# Reshaping a minibinder for a Sulfurihydrogenibium acetyltransferase

The target is [ribosomal protein bS18]-alanine N-acetyltransferase from *Sulfurihydrogenibium*. The site spans strands, helices and loops, mixing aromatic and aliphatic side chains with charged and polar ones.

Target sequence: MTFRPLNPTEKEIVKSFLRDIFEKDFDDSFFSENNNPTVLEINGEIIGFLSYFYILDEAELFLIAVKKEFQGLGYGKILLEYLLNKLKENNVKVCYLEVSSKNSRVINLYKKFGFYEYGYREKYYSNSDDAILMKKEL

The starting minibinder has 82 residues and three helices: MEPLTPEERAELRRIIERLRSRILNSIEIGRNLSGGDPEVLARADAIERAVEEAAGAPDEEKFEIYLALRRASREFFSPALN

Every structure and binding outcome here comes from computation rather than experiment. All substitutions are in the binder, and each trial is made from, and compared with, the best design so far.

## Trial 1: p.Phe77Leu

Does the p.Phe77Leu variant lose affinity for the target? No, predicted affinity is preserved. In helix 3, Phe77 rests against target Phe30 and Phe62, while the smaller leucine reaches only Phe62. Binder Asn32 also loses its hydrogen bond to target Ser29. These losses seem tolerable, but the starting design stays.

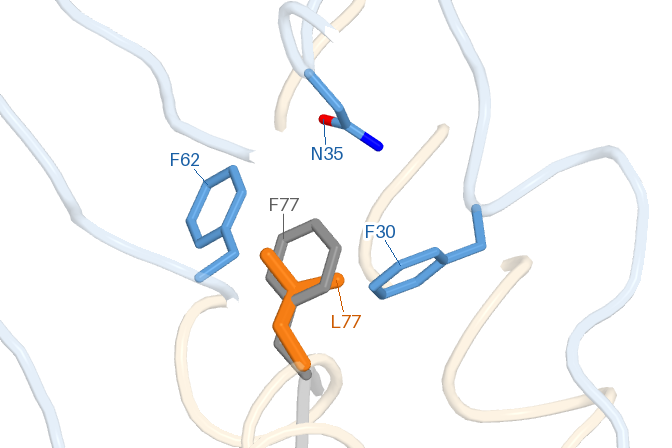
The p.Phe77Leu substitution, with the old side chain gray, the new one orange, and target Phe30, Asn35 and Phe62 blue. The close-ups each come from a single predicted structure, whose polar contacts are dashed; a bond that most other predictions lack is treated as absent in the text.

## Trial 2: p.Arg22Met

Is this binder improved by p.Arg22Met? It appears not; predicted binding worsens. Arg22, in helix 1, hydrogen-bonds to target Asn35 and lies against Phe53 and Phe62. Methionine lacks arginine's hydrogen-bonding tip, a plausible cost, though the variant cannot be placed reliably.

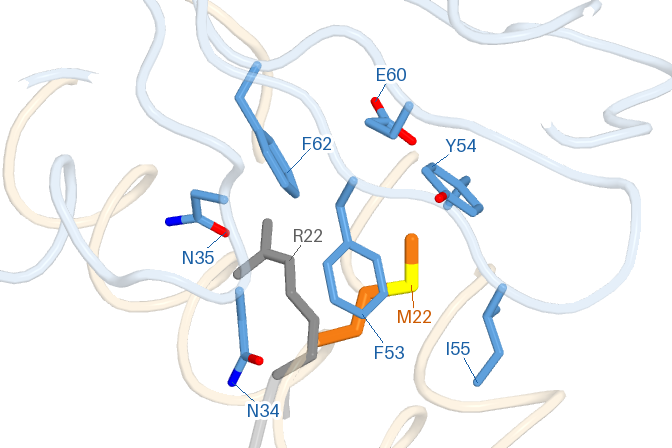
The p.Arg22Met substitution with target Asn35, Phe53 and Phe62.

## Trial 3: p.Leu81Phe

Would p.Leu81Phe compromise the binder's hold? Unlikely; the modelled hold stays about the same. In the binder's tail, Leu81 touches target Ile64 and bonds through its backbone to Asn103. Phenylalanine instead meets target Phe22 and Lys24, an apparently even trade that is not kept.

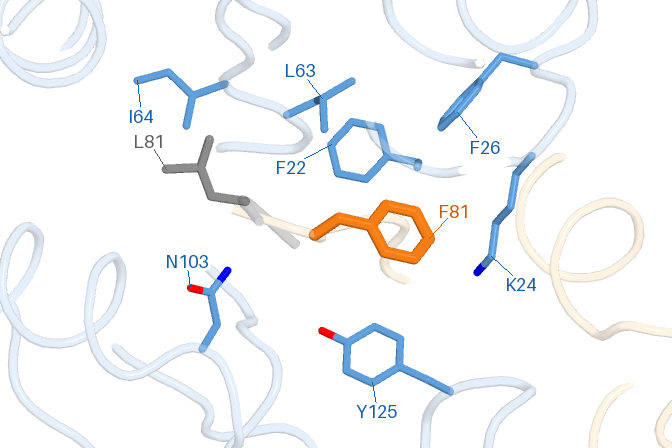
The p.Leu81Phe substitution with target Phe22, Lys24, Ile64 and Asn103.

## Trial 4: p.Leu19Glu and p.Asn32Ile

Does the binder bind better with p.Leu19Glu and p.Asn32Ile? No, it is predicted to bind far worse. In helix 1, Leu19 touches target Ile55, and Asn32 hydrogen-bonds to target Asp27 and Ser29. Putting charge on a hydrophobic contact could hurt, as could removing the amide. The variant has no dependable placement, and the two effects cannot be separated.

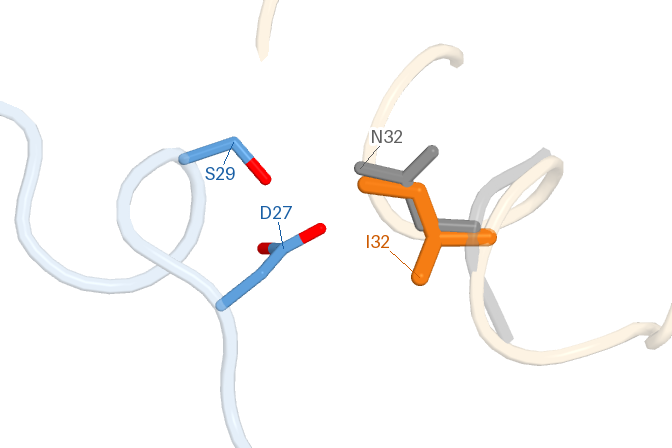
The p.Asn32Ile substitution, overlaid on the earlier design's pose, with target Asp27 and Ser29.

## Trial 5: p.Arg18Tyr

What does p.Arg18Tyr mean for target engagement? Weaker engagement is predicted. Arg18, in helix 1, hydrogen-bonds to the backbone of target Tyr54 and leans on Ile55. A rigid ring may be unable to do both, though the new contacts are uncertain.

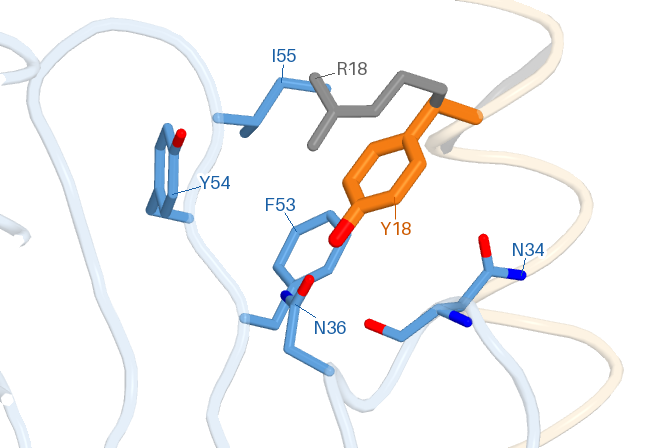
The p.Arg18Tyr substitution, overlaid on the earlier design's pose, with target Tyr54 and Ile55.

## Trial 6: p.Asn32Gln and p.Leu33Phe

Do p.Asn32Gln and p.Leu33Phe improve, impair or maintain binding? They are predicted to improve it. Late in helix 1, Asn32 bonds to target Asp27 and Ser29, whereas the longer glutamine reaches the backbone of Asp25. Binder Leu33 only grazes the target, but phenylalanine settles against target Lys24 and Phe26.

Elsewhere, binder Asn82 gains a backbone hydrogen bond to target Asn103, and binder Phe77 leaves target Phe62. Longer reach and more aromatic surface may both help, and the pair is carried forward.

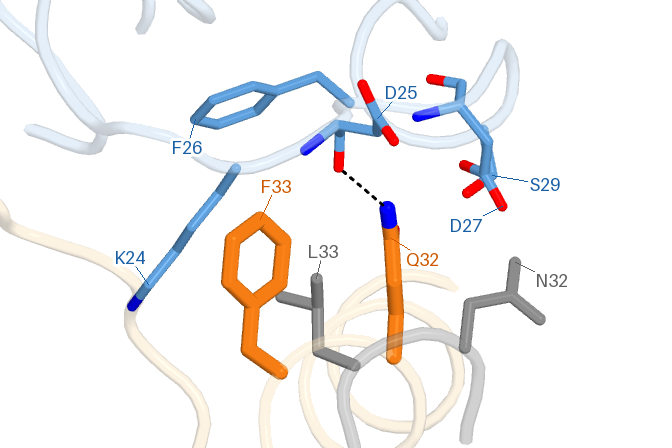
The p.Asn32Gln and p.Leu33Phe substitutions with target Lys24, Asp25, Phe26, Asp27 and Ser29.

## Trial 7: p.Phe76Leu

Does the p.Phe76Leu variant lose affinity? Yes, computed affinity falls. In helix 3, Phe76 lies against target Arg121, while leucine merely brushes Tyr124. A flat ring may suit the arginine better. Binder Arg70 also loses its contacts with target Glu58.

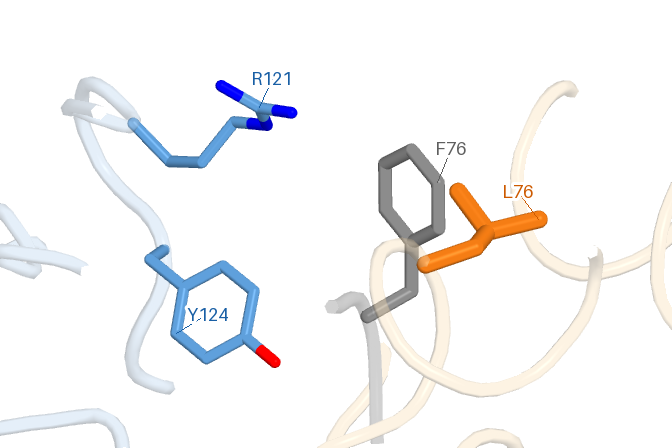
The p.Phe76Leu substitution with target Arg121 and Tyr124.

## Trial 8: p.Arg70Tyr

Is the binder improved by p.Arg70Tyr? It appears so; predicted binding strengthens. Arg70, in helix 3, touches target Phe53 and Glu58 and forms a salt bridge with Glu60. Tyrosine keeps the Phe53 contact and hydrogen-bonds to Glu60, so its ring and hydroxyl seem suited to this mixed patch.

Binder Arg22 gains a salt bridge to target Glu60 and releases Asn35, while binder Arg74 loses its own bridge to that glutamate. The tyrosine is kept.

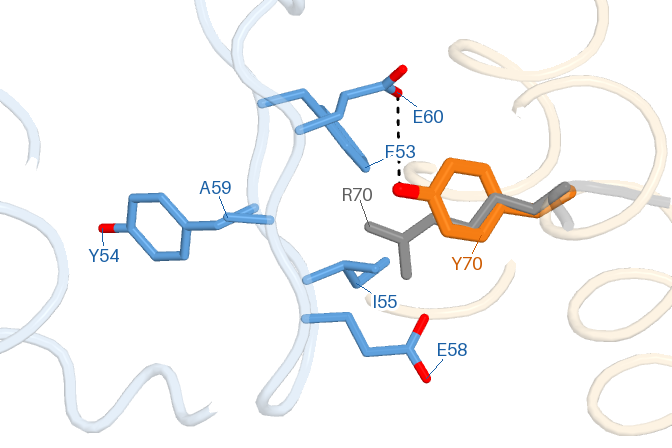
The p.Arg70Tyr substitution with target Phe53, Glu58 and Glu60.

## Trial 9: p.Gly35Glu and p.Phe77Leu

Does the binder bind better with p.Gly35Glu and p.Phe77Leu? Yes, modelled binding is better. Loop residue Gly35 has no stable contact, and glutamate only skims target Lys24 and Ser126. At binder position 77, both phenylalanine and leucine sit loosely near target Tyr124.

These faint contacts explain little. The gain may arise in the tail, where Ala80 now touches target Glu98 and binder Asn82 bonds to the backbone of target Leu61. Both substitutions are carried forward.

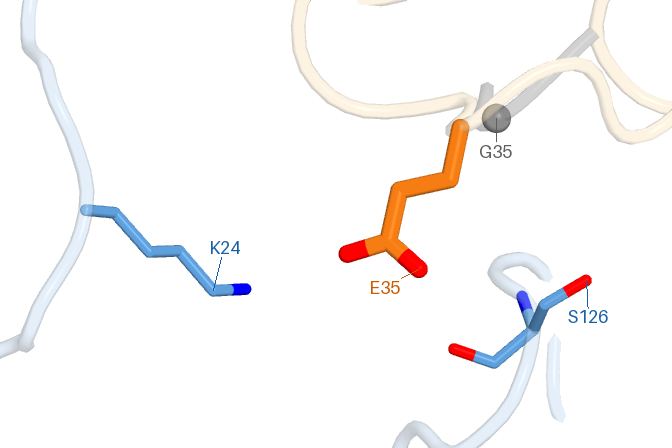
The p.Gly35Glu substitution with target Lys24 and Ser126.

## Trial 10: p.Arg22Gln and p.Glu28Arg

Would p.Arg22Gln and p.Glu28Arg compromise the hold? Yes, it is expected to loosen. In the best design so far, Arg22 bonds to both target Asn35 and Glu60 and touches Phe53; glutamine retains only Phe53. Further along helix 1, either residue at 28 meets target Ser29. The tail's new contacts also disappear. The lost salt bridge is a suspect, though this pair alone cannot establish that.

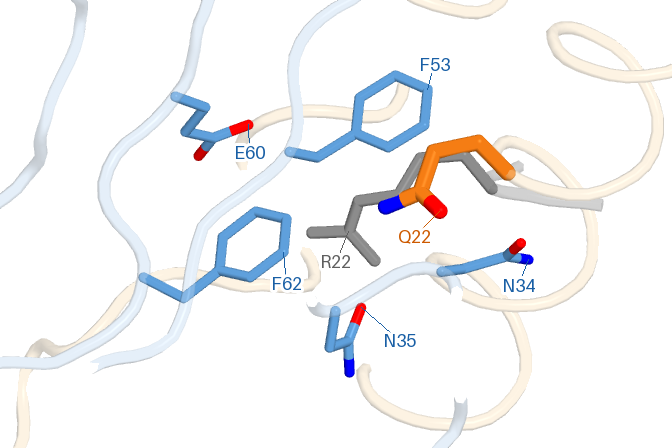
The p.Arg22Gln substitution with target Asn35, Phe53 and Glu60.

## Trial 11: p.Arg43Trp and p.Arg74Ile

How do p.Arg43Trp and p.Arg74Ile affect engagement? It is predicted to be far weaker. Arg43, in helix 2, rests on target Tyr124, while tryptophan finds no lasting partner. Arg74, in helix 3, forms a salt bridge with target Glu58 and touches Glu60 and Tyr96; isoleucine keeps only Glu60. Losing positive charge beside acidic residues plausibly hurts, but either substitution could be responsible.

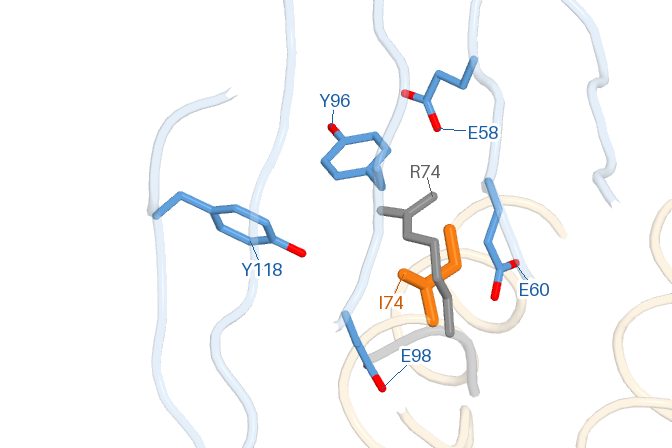
The p.Arg74Ile substitution with target Glu58, Glu60 and Tyr96.

## Trial 12: p.Asn25Tyr and p.Phe76Met

Do p.Asn25Tyr and p.Phe76Met improve, impair or maintain binding? They impair it in the prediction. In helix 1, tyrosine preserves Asn25's hydrogen bonds to target Ser29 and Asn35 and adds packing against Ser32 and Asn35. Binder Phe76 by now makes only glancing contact, as does methionine.

Other contacts shift: binder Arg22 gains bonds to target Asn34, but binder Ile15, Glu28 and Gln32 each lose a contact. The bulkier ring may unsettle helix 1, although its effect is not isolated.

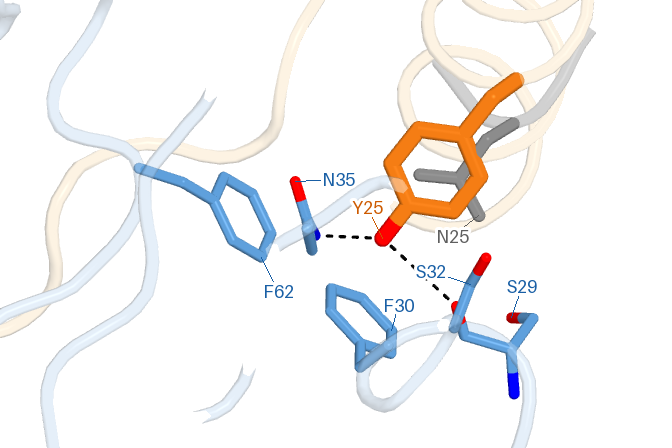
The p.Asn25Tyr substitution with target Ser29, Ser32 and Asn35.

## Trial 13: p.Glu28Arg

Does p.Glu28Arg alone cost affinity? No, predicted affinity is preserved. Both side chains lie against target Ser29, so charge seems to matter little here. This points to p.Arg22Gln as the likely problem in trial 10. The binder keeps Glu28.

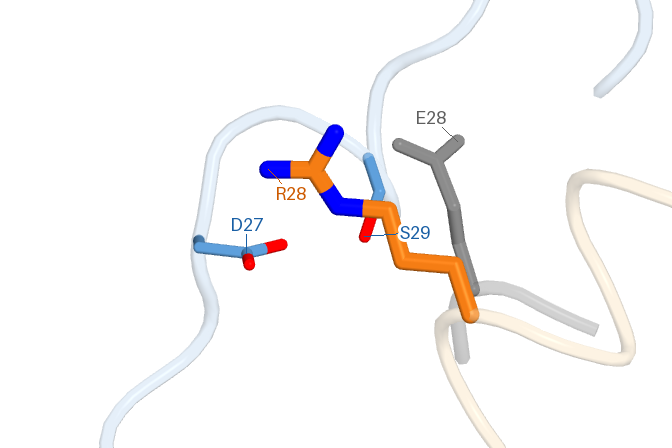
The p.Glu28Arg substitution with target Asp27 and Ser29.

## Trial 14: p.Ile27Arg and p.Phe33Leu

Is the binder improved by p.Ile27Arg and p.Phe33Leu? It appears not; computed binding worsens sharply. In helix 1, neither residue at 27 holds a target contact. Phe33 lies against target Lys24 and Phe26, whereas leucine meets Phe30. Binder Gln32 switches its hydrogen bonding from target Asp25 to Asp27 and Ser29. This fits a role for the ring at 33, although arginine at 27 might also disturb the binder's fold.

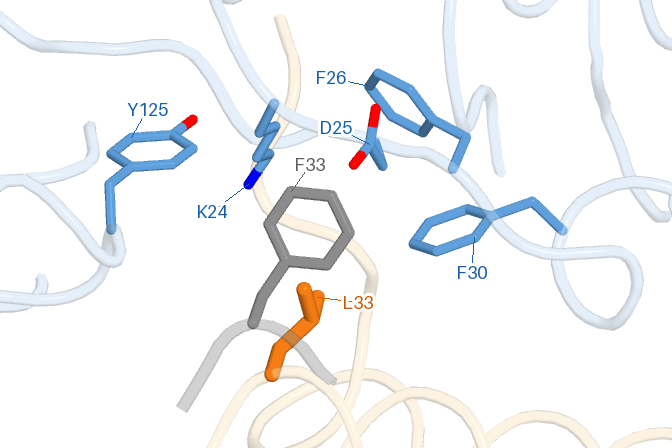
The p.Phe33Leu substitution with target Lys24, Phe26 and Phe30.

## Trial 15: p.Glu75His and p.Ala80Ser

Would p.Glu75His and p.Ala80Ser compromise the hold? Yes, the modelled hold weakens. In helix 3, histidine keeps Glu75's contacts with target Arg121 and Leu133 and adds others, including hydrogen bonds to Glu98 and Tyr118. In the tail, Ala80 touches target Glu98, while serine meets Tyr125. Binder Ser78 and Leu81 also lose contacts, so disruption of the tail may outweigh the new bonds.

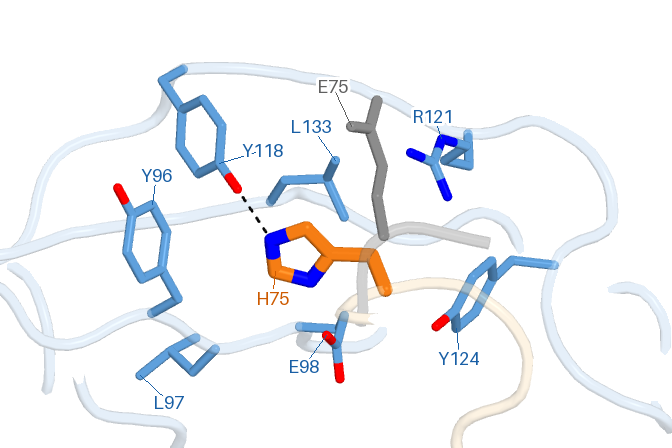
The p.Glu75His substitution with target Glu98, Tyr118, Arg121 and Leu133.

## Trial 16: p.Leu77Lys

Does the binder bind better with p.Leu77Lys? No, predicted binding is far worse. Leu77 hardly reaches the target, while lysine forms a salt bridge with target Glu60 and contacts Glu98 and Tyr124. However, binder Ser78 loses its grip on target Glu98, and binder Glu75 its backbone bond to target Arg121. Drawing a charge out of water and displacing those contacts may cost more than the bridge repays.

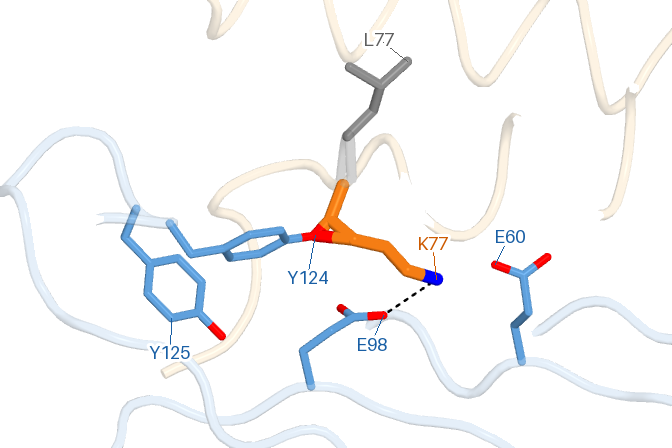
The p.Leu77Lys substitution with target Glu60, Glu98 and Tyr124.

## Trial 17: p.Leu19Val and p.Glu35His

What do p.Leu19Val and p.Glu35His do to engagement? Little change is predicted. Valine preserves Leu19's hydrophobic contact with target Ile55, and histidine, like binder Glu35, only brushes target Lys24 and Ser126. Some contacts shift elsewhere, and neither substitution is kept.

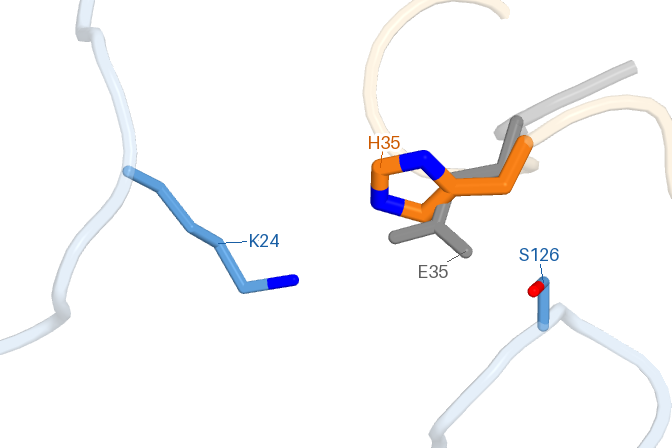
The p.Glu35His substitution with target Lys24 and Ser126.

## Trial 18: p.Asp37Glu and p.Arg74Glu

Do p.Asp37Glu and p.Arg74Glu improve, impair or maintain binding? They are predicted to impair it severely. Loop residue Asp37 lightly touches target Tyr124, Tyr125 and Ser126, while binder Arg74 sits against target Glu58 and Glu60. A glutamate facing those acids would probably be repelled, but the variant cannot be placed reliably and neither substitution is tested alone.

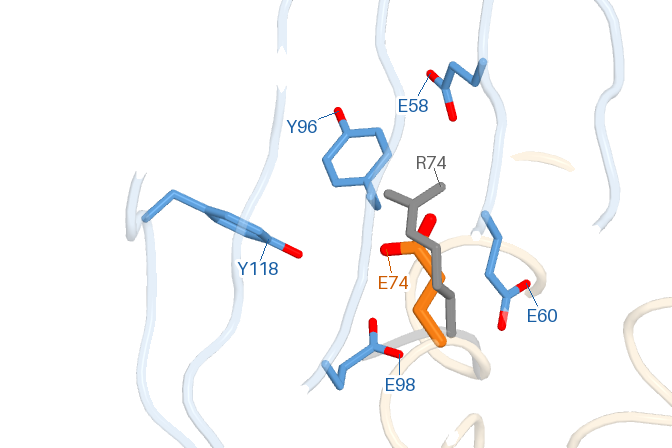
The p.Arg74Glu substitution, overlaid on the earlier design's pose, with target Glu58, Glu60 and Tyr96.

## The final design

The overall best comes from trial 9 and carries p.Asn32Gln, p.Leu33Phe, p.Gly35Glu, p.Arg70Tyr and p.Phe77Leu. It is predicted to bind far better than the start, with a confidently modelled interface.

Final sequence: MEPLTPEERAELRRIIERLRSRILNSIEIGRQFSEGDPEVLARADAIERAVEEAAGAPDEEKFEIYLALYRASREFLSPALN

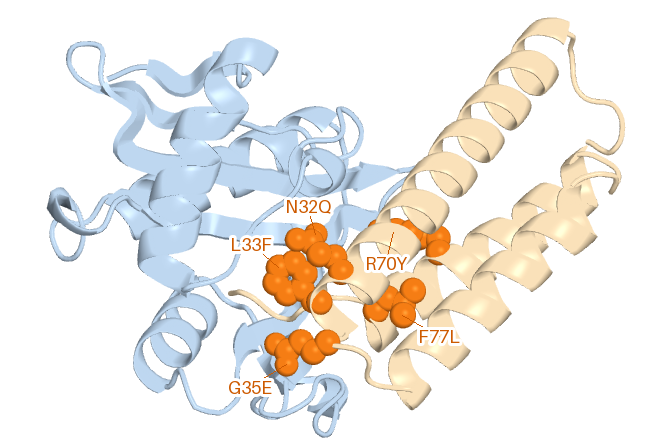
The final complex, with the target pale blue, the binder pale orange and side chains that differ from the start as orange spheres.

## What this target wants from a binder

Along helix 1, the predictions favor hydrophobic residues at 15 and 19 against target Ile55, arginine at 18 for the backbone of target Tyr54, and arginine at 22 between target Asn35, Phe53 and Glu60. Binder Asn25 supplies compact hydrogen bonding, and Gln32 and Phe33 are favored as a pair against the target loop from Lys24 to Asp27.

In helix 3, they favor tyrosine at 70 beside target Phe53, phenylalanine at 76 and a nonpolar residue at 77. Arginine at 74, facing target Glu58, also looks valuable, though that evidence comes from paired substitutions. In the tail, Ser78 and Ala80 meet target Glu98, binder Leu81 lies among target phenylalanines, and binder Asn82 bonds to the target's backbone.

Binder position 28 tolerates a charge reversal, and 35 appears to accept histidine. The predictions argue against replacing the arginines at 18 and 22, putting lysine at 77, and probably putting acids at 19 or 74. They also disfavor new contacts that come at the expense of the tail's hold around target Glu98.